Substitutions in an antibody Fv against a Cytophagales beta-mannosidase-like galactose-binding domain-containing protein

Target sequence: MSLPISLPPNGAFFVVFSKVPALSASKVGHSGFDNPATMKPILTLDGPWTLTFPKGWGAPASVTFPTLISWTESSQPGIRYFSGTATYQKTVNYKSVTPNQRIYLDLGSLSTVGEVWLNNKPLGIVWTPPYRFDITDAVKPGANILRIEVANTWSNRLTGDAITGEKFTKTNITKANKNLVPWDKLPLIKSGLSGPVTIQTTLQIEPHRRTD

Starting Fv, with heavy chain (HC) and light chain (LC) each numbered sequentially: VH: DVQLQESGPSLVKPSQTLSLTCSVTGDSEDIPYLSWIRKFPGNRLEYMGYVLDGDSEVYNPSLKSRISITRDTSKNQYYLDLNSVTTEDTATYYCANKLPAYWGQGTLVTVSA VL: DIVLTQSPATLSVTPGNSVSLSCRASQSVLRKLHWYQQKSHESPRLLIKYTSLLVSGIPSRFSGSGSGTDFTLSINSVETEDFGMYFCQQLRGDLFTFGGGTKLEIK

Backbone model:
Amino acid sequence: MSLPISLPPNGAFFVVFSKVPALSASKVGHSGFDNPATMKPILTLDGPWTLTFPKGWGAPASVTFPTLISWTESSQPGIRYFSGTATYQKTVNYKSVTPNQRIYLDLGSLSTVGEVWLNNKPLGIVWTPPYRFDITDAVKPGANILRIEVANTWSNRLTGDAITGEKFTKTNITKANKNLVPWDKLPLIKSGLSGPVTIQTTLQIEPHRRTD
Amino acid sequence: DVQLQESGPSLVKPSQTLSLTCSVTGDSEDIPYLSWIRKFPGNRLEYMGYVLDGDSEVYNPSLKSRISITRDTSKNQYYLDLNSVTTEDTATYYCANKLPAYWGQGTLVTVSA
Amino acid sequence: DIVLTQSPATLSVTPGNSVSLSCRASQSVLRKLHWYQQKSHESPRLLIKYTSLLVSGIPSRFSGSGSGTDFTLSINSVETEDFGMYFCQQLRGDLFTFGGGTKLEIK
Repeated sequence: MSLPISLPPNGAFFVVFSKVPALSASKVGHSGFDNPATMKPILTLDGPWTLTFPKGWGAPASVTFPTLISWTESSQPGIRYFSGTATYQKTVNYKSVTPNQRIYLDLGSLSTVGEVWLNNKPLGIVWTPPYRFDITDAVKPGANILRIEVANTWSNRLTGDAITGEKFTKTNITKANKNLVPWDKLPLIKSGLSGPVTIQTTLQIEPHRRTD
Repeated sequence: DVQLQESGPSLVKPSQTLSLTCSVTGDSEDIPYLSWIRKFPGNRLEYMGYVLDGDSEVYNPSLKSRISITRDTSKNQYYLDLNSVTTEDTATYYCANKLPAYWGQGTLVTVSA
Repeated sequence: DIVLTQSPATLSVTPGNSVSLSCRASQSVLRKLHWYQQKSHESPRLLIKYTSLLVSGIPSRFSGSGSGTDFTLSINSVETEDFGMYFCQQLRGDLFTFGGGTKLEIK
């Protein structure tokens, strides 16, 4: 099987061949004593989020999400079927810097690949759980600018074009032969930042019981 | 703090349009959306819809042919219009903001001949 | 259409005892489930975000747990101001729904 693809400038895609979306595959868990018992969320970044989408792929240039959802759960077809990279931006007001504690940004759930900046400092690229960054040296008291770029695969736009008759993808594959699932019958693949996005800190474990 | 206050008629006749206003007061950040939610007799809550910044709206599909949610930013007011009401639209109507974390006091609207 | 079923419909409890309220979804809502309290003659109040994140100002005797389709709100050592209605809400997409509610009343 061959699949012609077209990328926008500086665009990137994963192509996923699956009968069932792999977006909800089990996370690889950490087995160890420093896992959830040592972390406490101190701030939830639940909304609103400003998203920008590249032009020419059916999505609006900008949208505000009151809550983080998978793009595939949007009631707007241009977002639901979007394939490509979208940019999330939010200002985060952070009140304290706690000495001797590490401060983490946890993205919660993300599909498929993310790249994160805090105050224009790159934090890196994440594509497997946990979607977490140590931000202790990047976060500052007061306003912080968080920018997250998230890319999915272009299978959702192929499915969307097959359903709607639009031609954002320039493919000659409109219907699989009898042995392949047609694009309009493939399930959409979970996409984007689903969250919840939190700021977390380590808890200090008391070495013995003491009353004050 | 943000304060939300619903206003409008408490009695509406069947087949008419129910029109409510939500007034937003207090020191507020930008409010990117405002929601309308109703509570029926018997305590069932129904999310009716919301309007986003930039005048995009999302409506409950069961209401989409009858509902309109709009805003007037110069007055800091949001409006609910529900067309062609029946007695089944009798409920307490709330406006709400942020997930919603902030709710108005609610206003009871009775639809009766 | 994601339906949320809350049980029990009514729960009677003596103050000081602990309770658990159930919310079951007809399909997975991941962890995108909130809990609200509504006392008589008041508007709803948000207690818990995203299954387990306690809202600032809510007493620590409230907690939430679960994932997917099965969720629990727990109240340790119920106090007299806790009586009223409790609702769950799912936020998986941009079309939200509420559960039918559980009434918590004094035994």

All structures and binding outcomes here were predicted, and none was measured.

1. LC G93Q replaced a CDR-L3 glycine that only grazed target Ile69 and Glu73. The predicted call was much better. Gln93 hydrogen-bonded to Glu73, and LC Phe96 gained packing against target Pro66. The amide probably helped by reaching a carboxylate that glycine, with no side chain, could not. This variant became the incumbent.

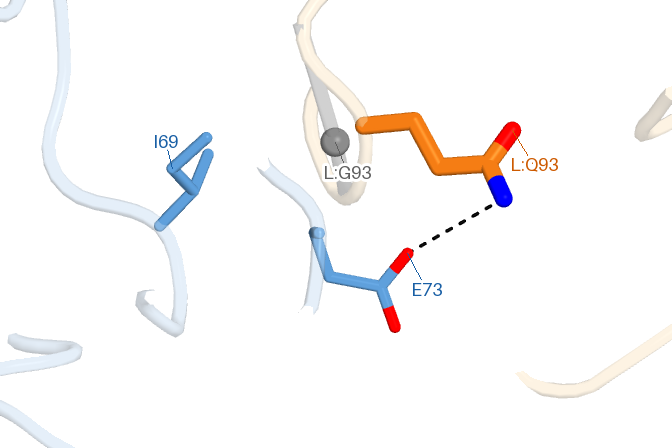
LC G93Q near target Ile69 and Glu73, with the old side chain gray, the new one orange and target residues blue. Only one of the repeated predictions is pictured each time, with dashes for its possible hydrogen bonds; the text follows the consensus of the predictions, so the two can differ.

2. HC Y50H, HC L99W and LC K32P came together. HC Tyr50 had rested on target Pro66 and HC Leu99 on Asp46, while LC Lys32 hydrogen-bonded to the target backbone at Leu68 and Ser194. With these in place, predicted engagement was far worse than the incumbent's. No reliable pose emerged, and the variant was dropped. Proline cannot donate lysine's hydrogen bonds and tryptophan may have been too bulky, but no single substitution could be blamed.

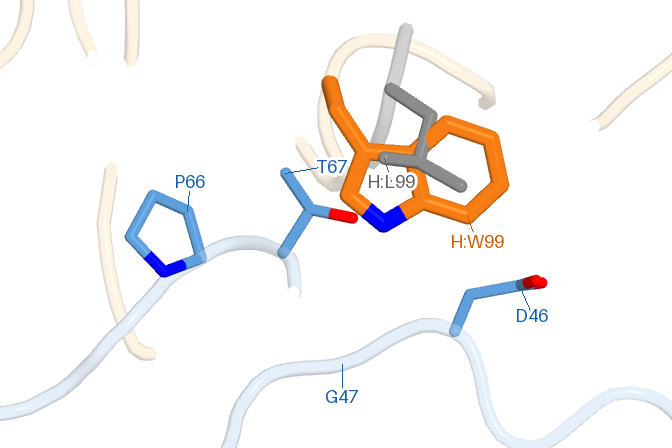
HC L99W with target Asp46, Gly47, Pro66 and Thr67.

3. LC D94H changed a CDR-L3 aspartate that hydrogen-bonded to the side chain and backbone of target Ser75. It made the Fv bind better in the prediction. His94 lay against target Phe65, Pro66 and Ile69 and hydrogen-bonded to the Thr67 backbone, although LC Phe96 lost its Pro66 contact. Imidazole likely suited this patch because it can both cover nonpolar surface and pair with exposed backbone. The substitution was kept.

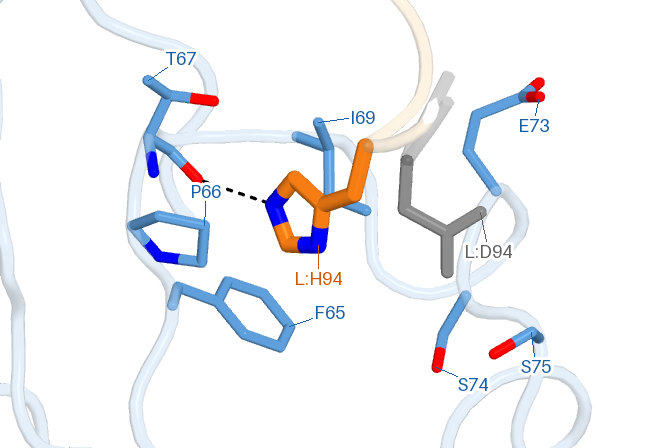
LC D94H with target Phe65, Pro66, Thr67, Ile69 and Ser75.

4. LC L91S shortened a CDR-L3 leucine that lightly brushed target Thr67, Leu68 and Ile69. The computed call was far worse. The complex could not be placed with confidence, and the leucine stayed. Such faint contacts did not explain the loss; perhaps Leu91 supported the loop or filled space that serine left empty.

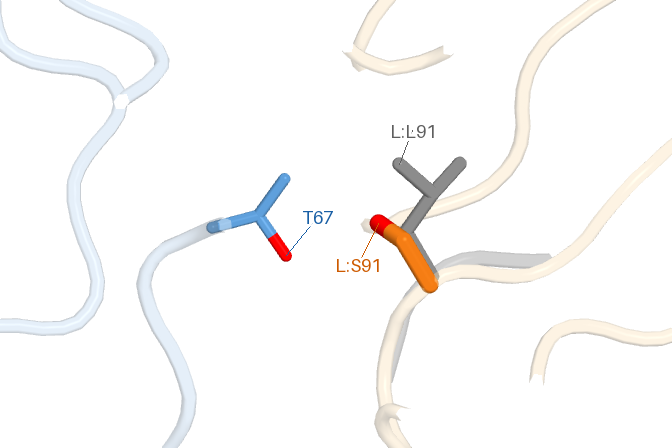
LC L91S beside target Thr67.

5. LC Y50A removed a CDR-L2 ring that packed against target Thr44 and Pro196 and hydrogen-bonded to Asp46. With alanine there, the target was predicted to be engaged far less well. There was no dependable pose, so the incumbent stood. A methyl group presumably could replace neither the ring's broad surface nor its hydroxyl.

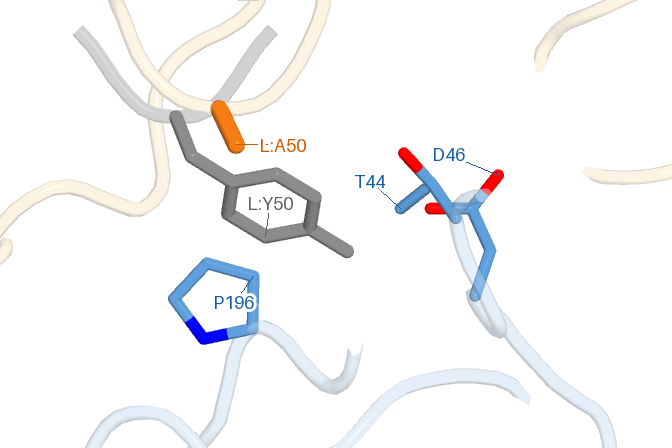
LC Y50A with target Thr44, Asp46 and Pro196.

6. LC L30E was paired with LC S52N. Leu30, in CDR-L1, had skimmed target Lys190 and Ser194, and Ser52 had no lasting target contact. The pair improved predicted binding. Glu30 formed a salt bridge with Lys190, LC Leu91 settled against target Thr67, and Asn52 remained off the interface. Charge pairing was the likeliest reason, though neither substitution was tried alone. Both were carried forward.

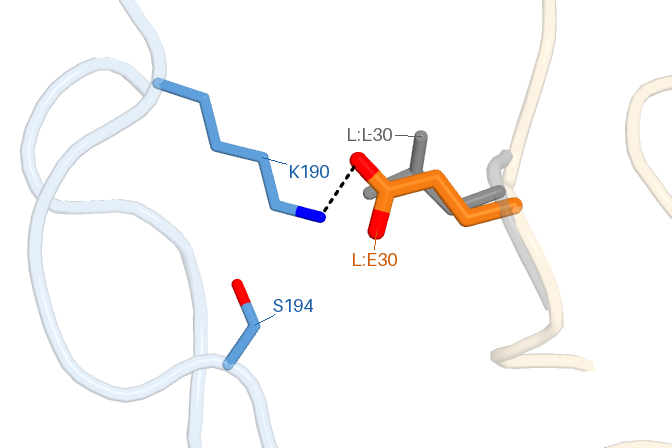
LC L30E with target Lys190 and Ser194.

7. HC D55G, HC K98N and LC L53M were combined. Neither HC residue had a steady hold on the target, and LC Leu53 sat at the fringe of target Pro41, Thr44, Pro196 and Thr198. The predicted call was about the same. Met53 packed against Pro41, while the HC positions still made no stable contact. Exchanging nonpolar side chains at the rim apparently mattered little, and the incumbent remained.

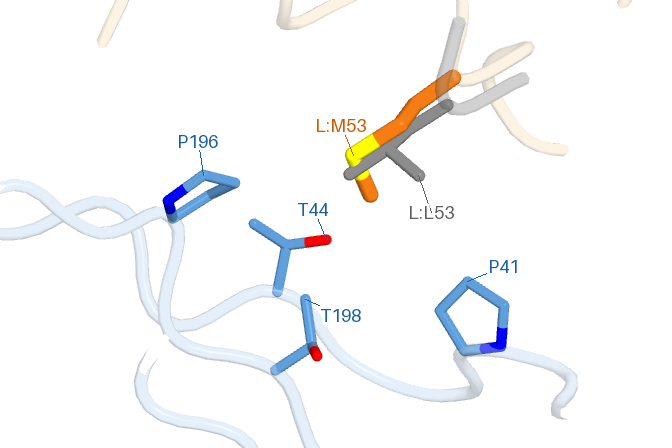
LC L53M with target Pro41, Thr44, Pro196 and Thr198.

8. LC Y50K put lysine in place of the tyrosine lying on target Thr44 and Pro196. With it, modelled engagement fell far below the incumbent's. No credible pose was found, and the variant was discarded. Lysine might in principle have paired with target Asp46, but together with the alanine result, this suggested that the site needed a flat ring more than length or charge.

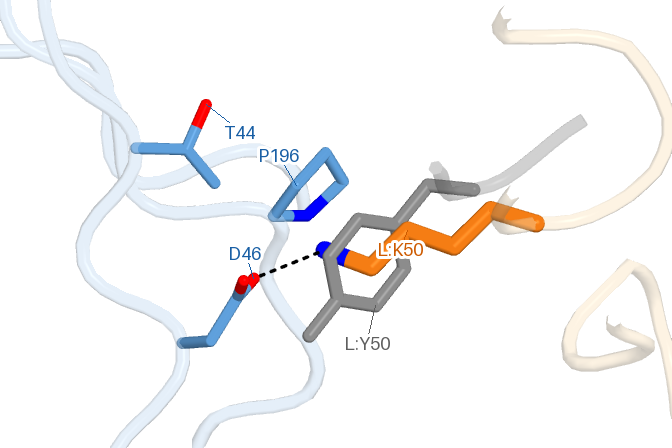
LC Y50K with target Thr44, Asp46 and Pro196.

9. LC H94I and LC F96W both altered CDR-L3. His94 had covered target Phe65, Pro66 and Ile69 and bonded to the Thr67 backbone, while Phe96 touched Thr67. They made predicted binding worse. Ile94 retained only Ile69, and LC Arg92 and Gln93 lost contacts with target Glu73. Trp96 reached Pro66 as well as Thr67, and LC Tyr50 and Leu53 gained contacts, but these evidently did not compensate. Either losing the imidazole or adding the larger ring could have shifted the loop. Neither was kept.

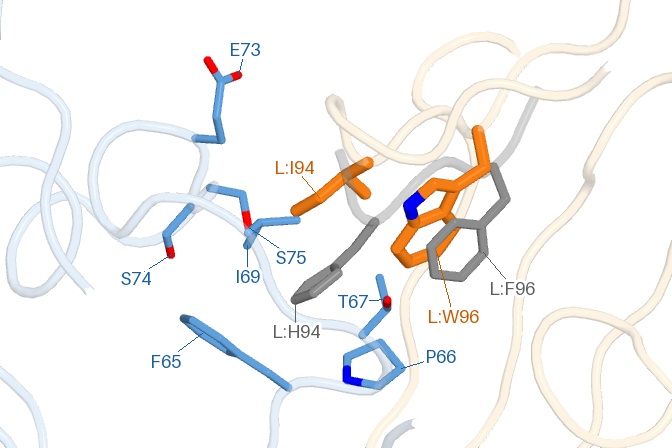
LC H94I and F96W with target Phe65, Pro66, Thr67, Ile69 and Glu73.

10. HC Y33V accompanied LC K49R. Tyr33, in CDR-H1, had leaned on target Pro66, and the framework Lys49 lay against target Thr44 and salt-bridged Asp46. The computed call was essentially no difference. Val33 touched both Pro48 and Pro66 of the target, Arg49 preserved the lysine's interactions, and HC Leu99 moved from Asp46 to Pro66. Retaining nonpolar contact and positive charge seemed sufficient. The incumbent was unchanged.

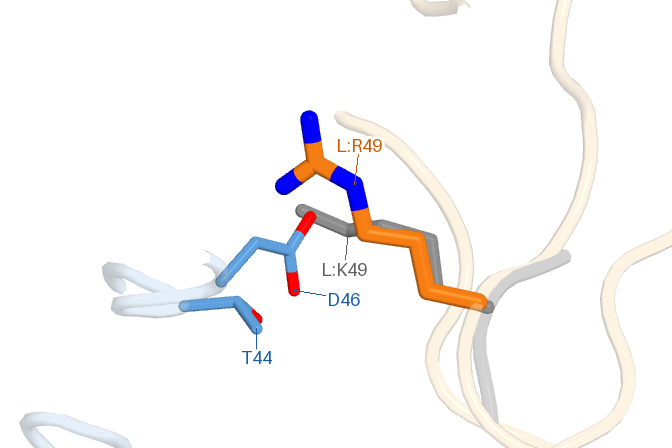
LC K49R with target Thr44 and Asp46.

11. HC K98N and LC L53M returned alongside LC R92A. Lys98 had no steady target contact, Leu53 was peripheral, and Arg92 packed and formed a salt bridge with target Glu73. With these in place, the target was predicted to be engaged better. Asn98 stayed clear of the target, and Met53 and Ala92 barely reached it. However, LC Gln27, Glu30 and Lys49 gained hydrogen bonds to target Glu73, Ser194 and Thr44, respectively, while LC Tyr50 slipped off Thr44. Removing the arginine may have let its neighbors settle. Variant 7 pointed toward R92A without isolating it, since that variant also carried HC D55G. All three were adopted.

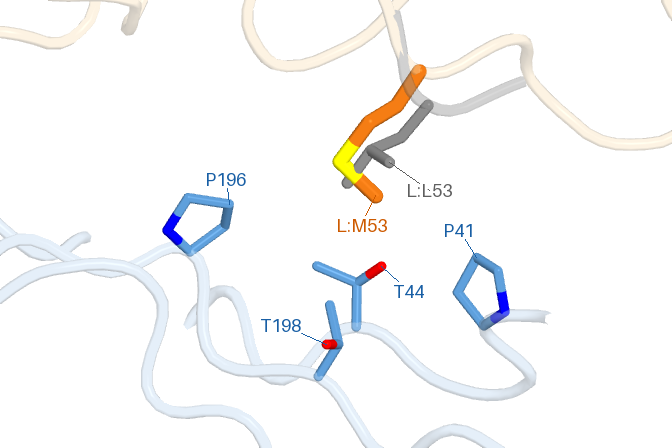
LC L53M with target Pro41, Thr44, Pro196 and Thr198.

12. HC L99I exchanged the CDR-H3 leucine resting on target Asp46 for its isomer. It left predicted binding about the same. Ile99 kept that contact and also met target Thr67, suggesting that either shape of medium aliphatic side chain fitted. Leucine was retained.

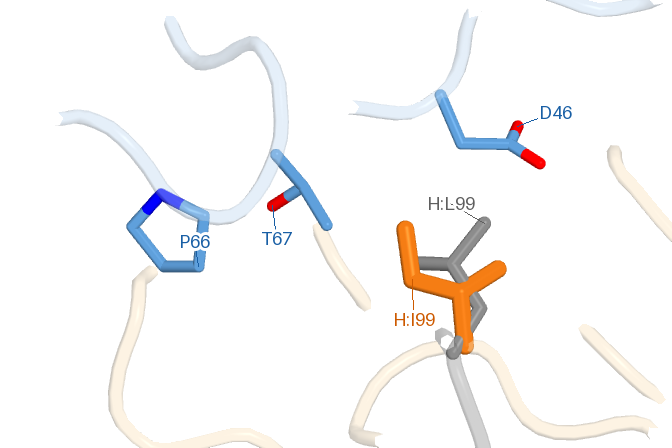
HC L99I with target Asp46, Pro66 and Thr67.

13. HC I31D, HC G54D and LC T51A changed residues with no persistent target contact. The predicted call was no real difference. Asp31 packed against target Pro48 and Asp54 hydrogen-bonded to target Thr64, while Ala51 stayed uninvolved and LC Lys49 lost its bond to target Thr44. The gains may have been offset, or been too exposed to matter. The set was not adopted.

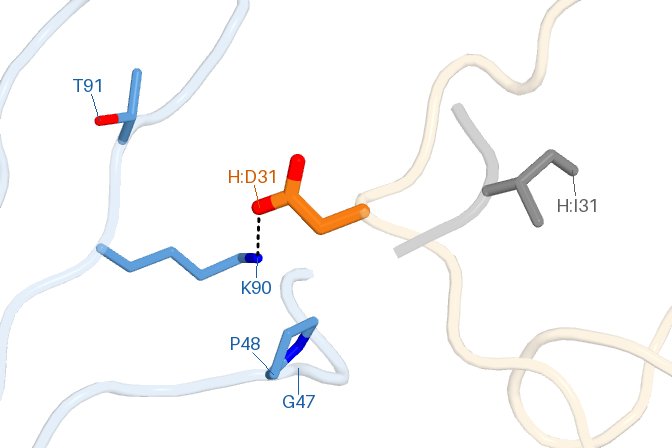
HC I31D near target Gly47 and Pro48, with the old binder laid onto the new pose.

14. HC E29P, HC I31D and HC E57T likewise involved positions without a steady target contact. With them, the target was engaged about as well as by the incumbent in the prediction. Asp31 only grazed target Gly47 and Pro48, the other two stayed away, and the bond from LC Lys49 to target Thr44 again disappeared. These positions probably lay too far out to contribute much, and the incumbent stayed.

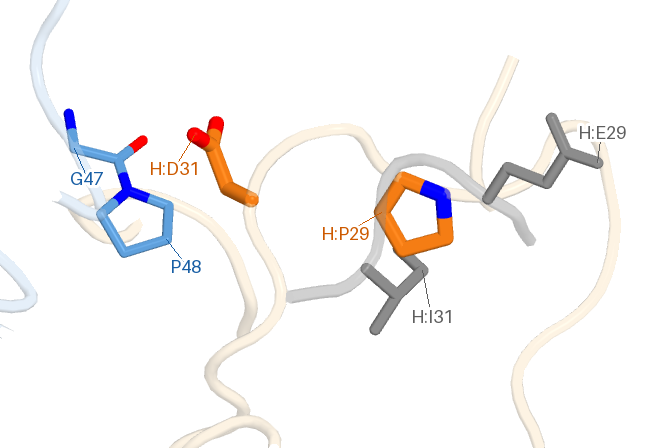
HC I31D and E29P with target Gly47 and Pro48, the old binder laid onto the new pose.

15. LC L91S was tried on the current incumbent, where Leu91 made glancing contact with target Thr67, Leu68 and Ile69. It made the Fv bind far worse in the prediction. Ser91 still brushed Leu68 and Ile69, but HC Leu99 left target Asp46, and LC Gln27 and Glu30 lost their hydrogen bonds to target Glu73 and Ser194. These scattered losses supported the inference that the leucine helped position the surrounding loops. The substitution was rejected.

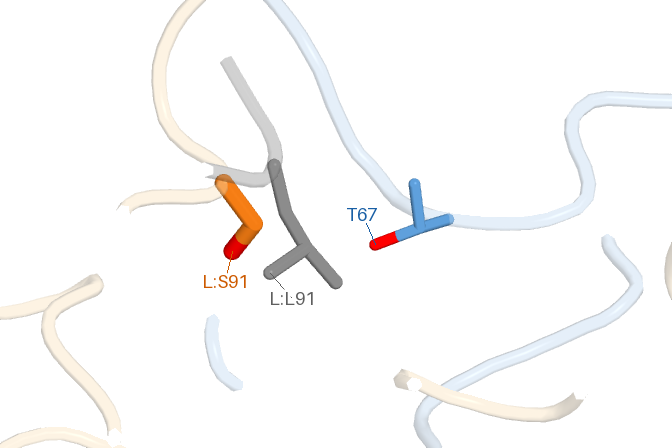
LC L91S next to target Thr67.

The best design was variant 11, which carried HC K98N and LC L30E, S52N, L53M, R92A, G93Q and D94H. It had a confidently modelled interface and was predicted to bind far better than the starting Fv.

Final sequence: VH: DVQLQESGPSLVKPSQTLSLTCSVTGDSEDIPYLSWIRKFPGNRLEYMGYVLDGDSEVYNPSLKSRISITRDTSKNQYYLDLNSVTTEDTATYYCANNLPAYWGQGTLVTVSA VL: DIVLTQSPATLSVTPGNSVSLSCRASQSVERKLHWYQQKSHESPRLLIKYTNMLVSGIPSRFSGSGSGTDFTLSINSVETEDFGMYFCQQLAQHLFTFGGGTKLEIK

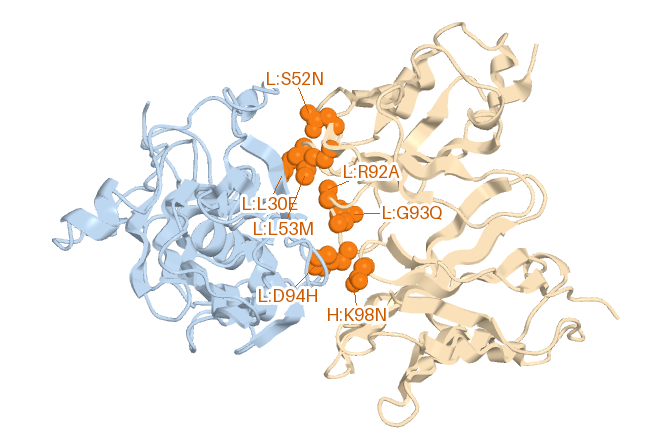
The whole final complex, with the target pale blue, the binder pale orange and side chains that differ from the start as orange spheres.

For this target, the predictions favored an interface carried mainly by the LC. They favored glutamine at LC 93 to hydrogen-bond with target Glu73, and histidine at LC 94 to cover target Phe65, Pro66 and Ile69 while bonding to the Thr67 backbone. LC 50 needed its tyrosine against target Asp46 and Pro196, and LC 91 needed its leucine despite little direct contact. Lysine or arginine at LC 49 suited target Asp46. Glutamate at LC 30, facing target Lys190, and alanine at LC 92 were favored only as parts of combinations. LC Lys32 held the target backbone at Leu68 and Ser194 in the best design.

On the HC, the predictions were compatible with nonpolar or aromatic side chains around target Pro48 and Pro66, and leucine or isoleucine at position 99; added polar contacts at the rim brought no net gain. They disfavored serine at LC 91, alanine or lysine at LC 50, LC H94I with F96W, and the combination of HC Y50H, HC L99W and LC K32P.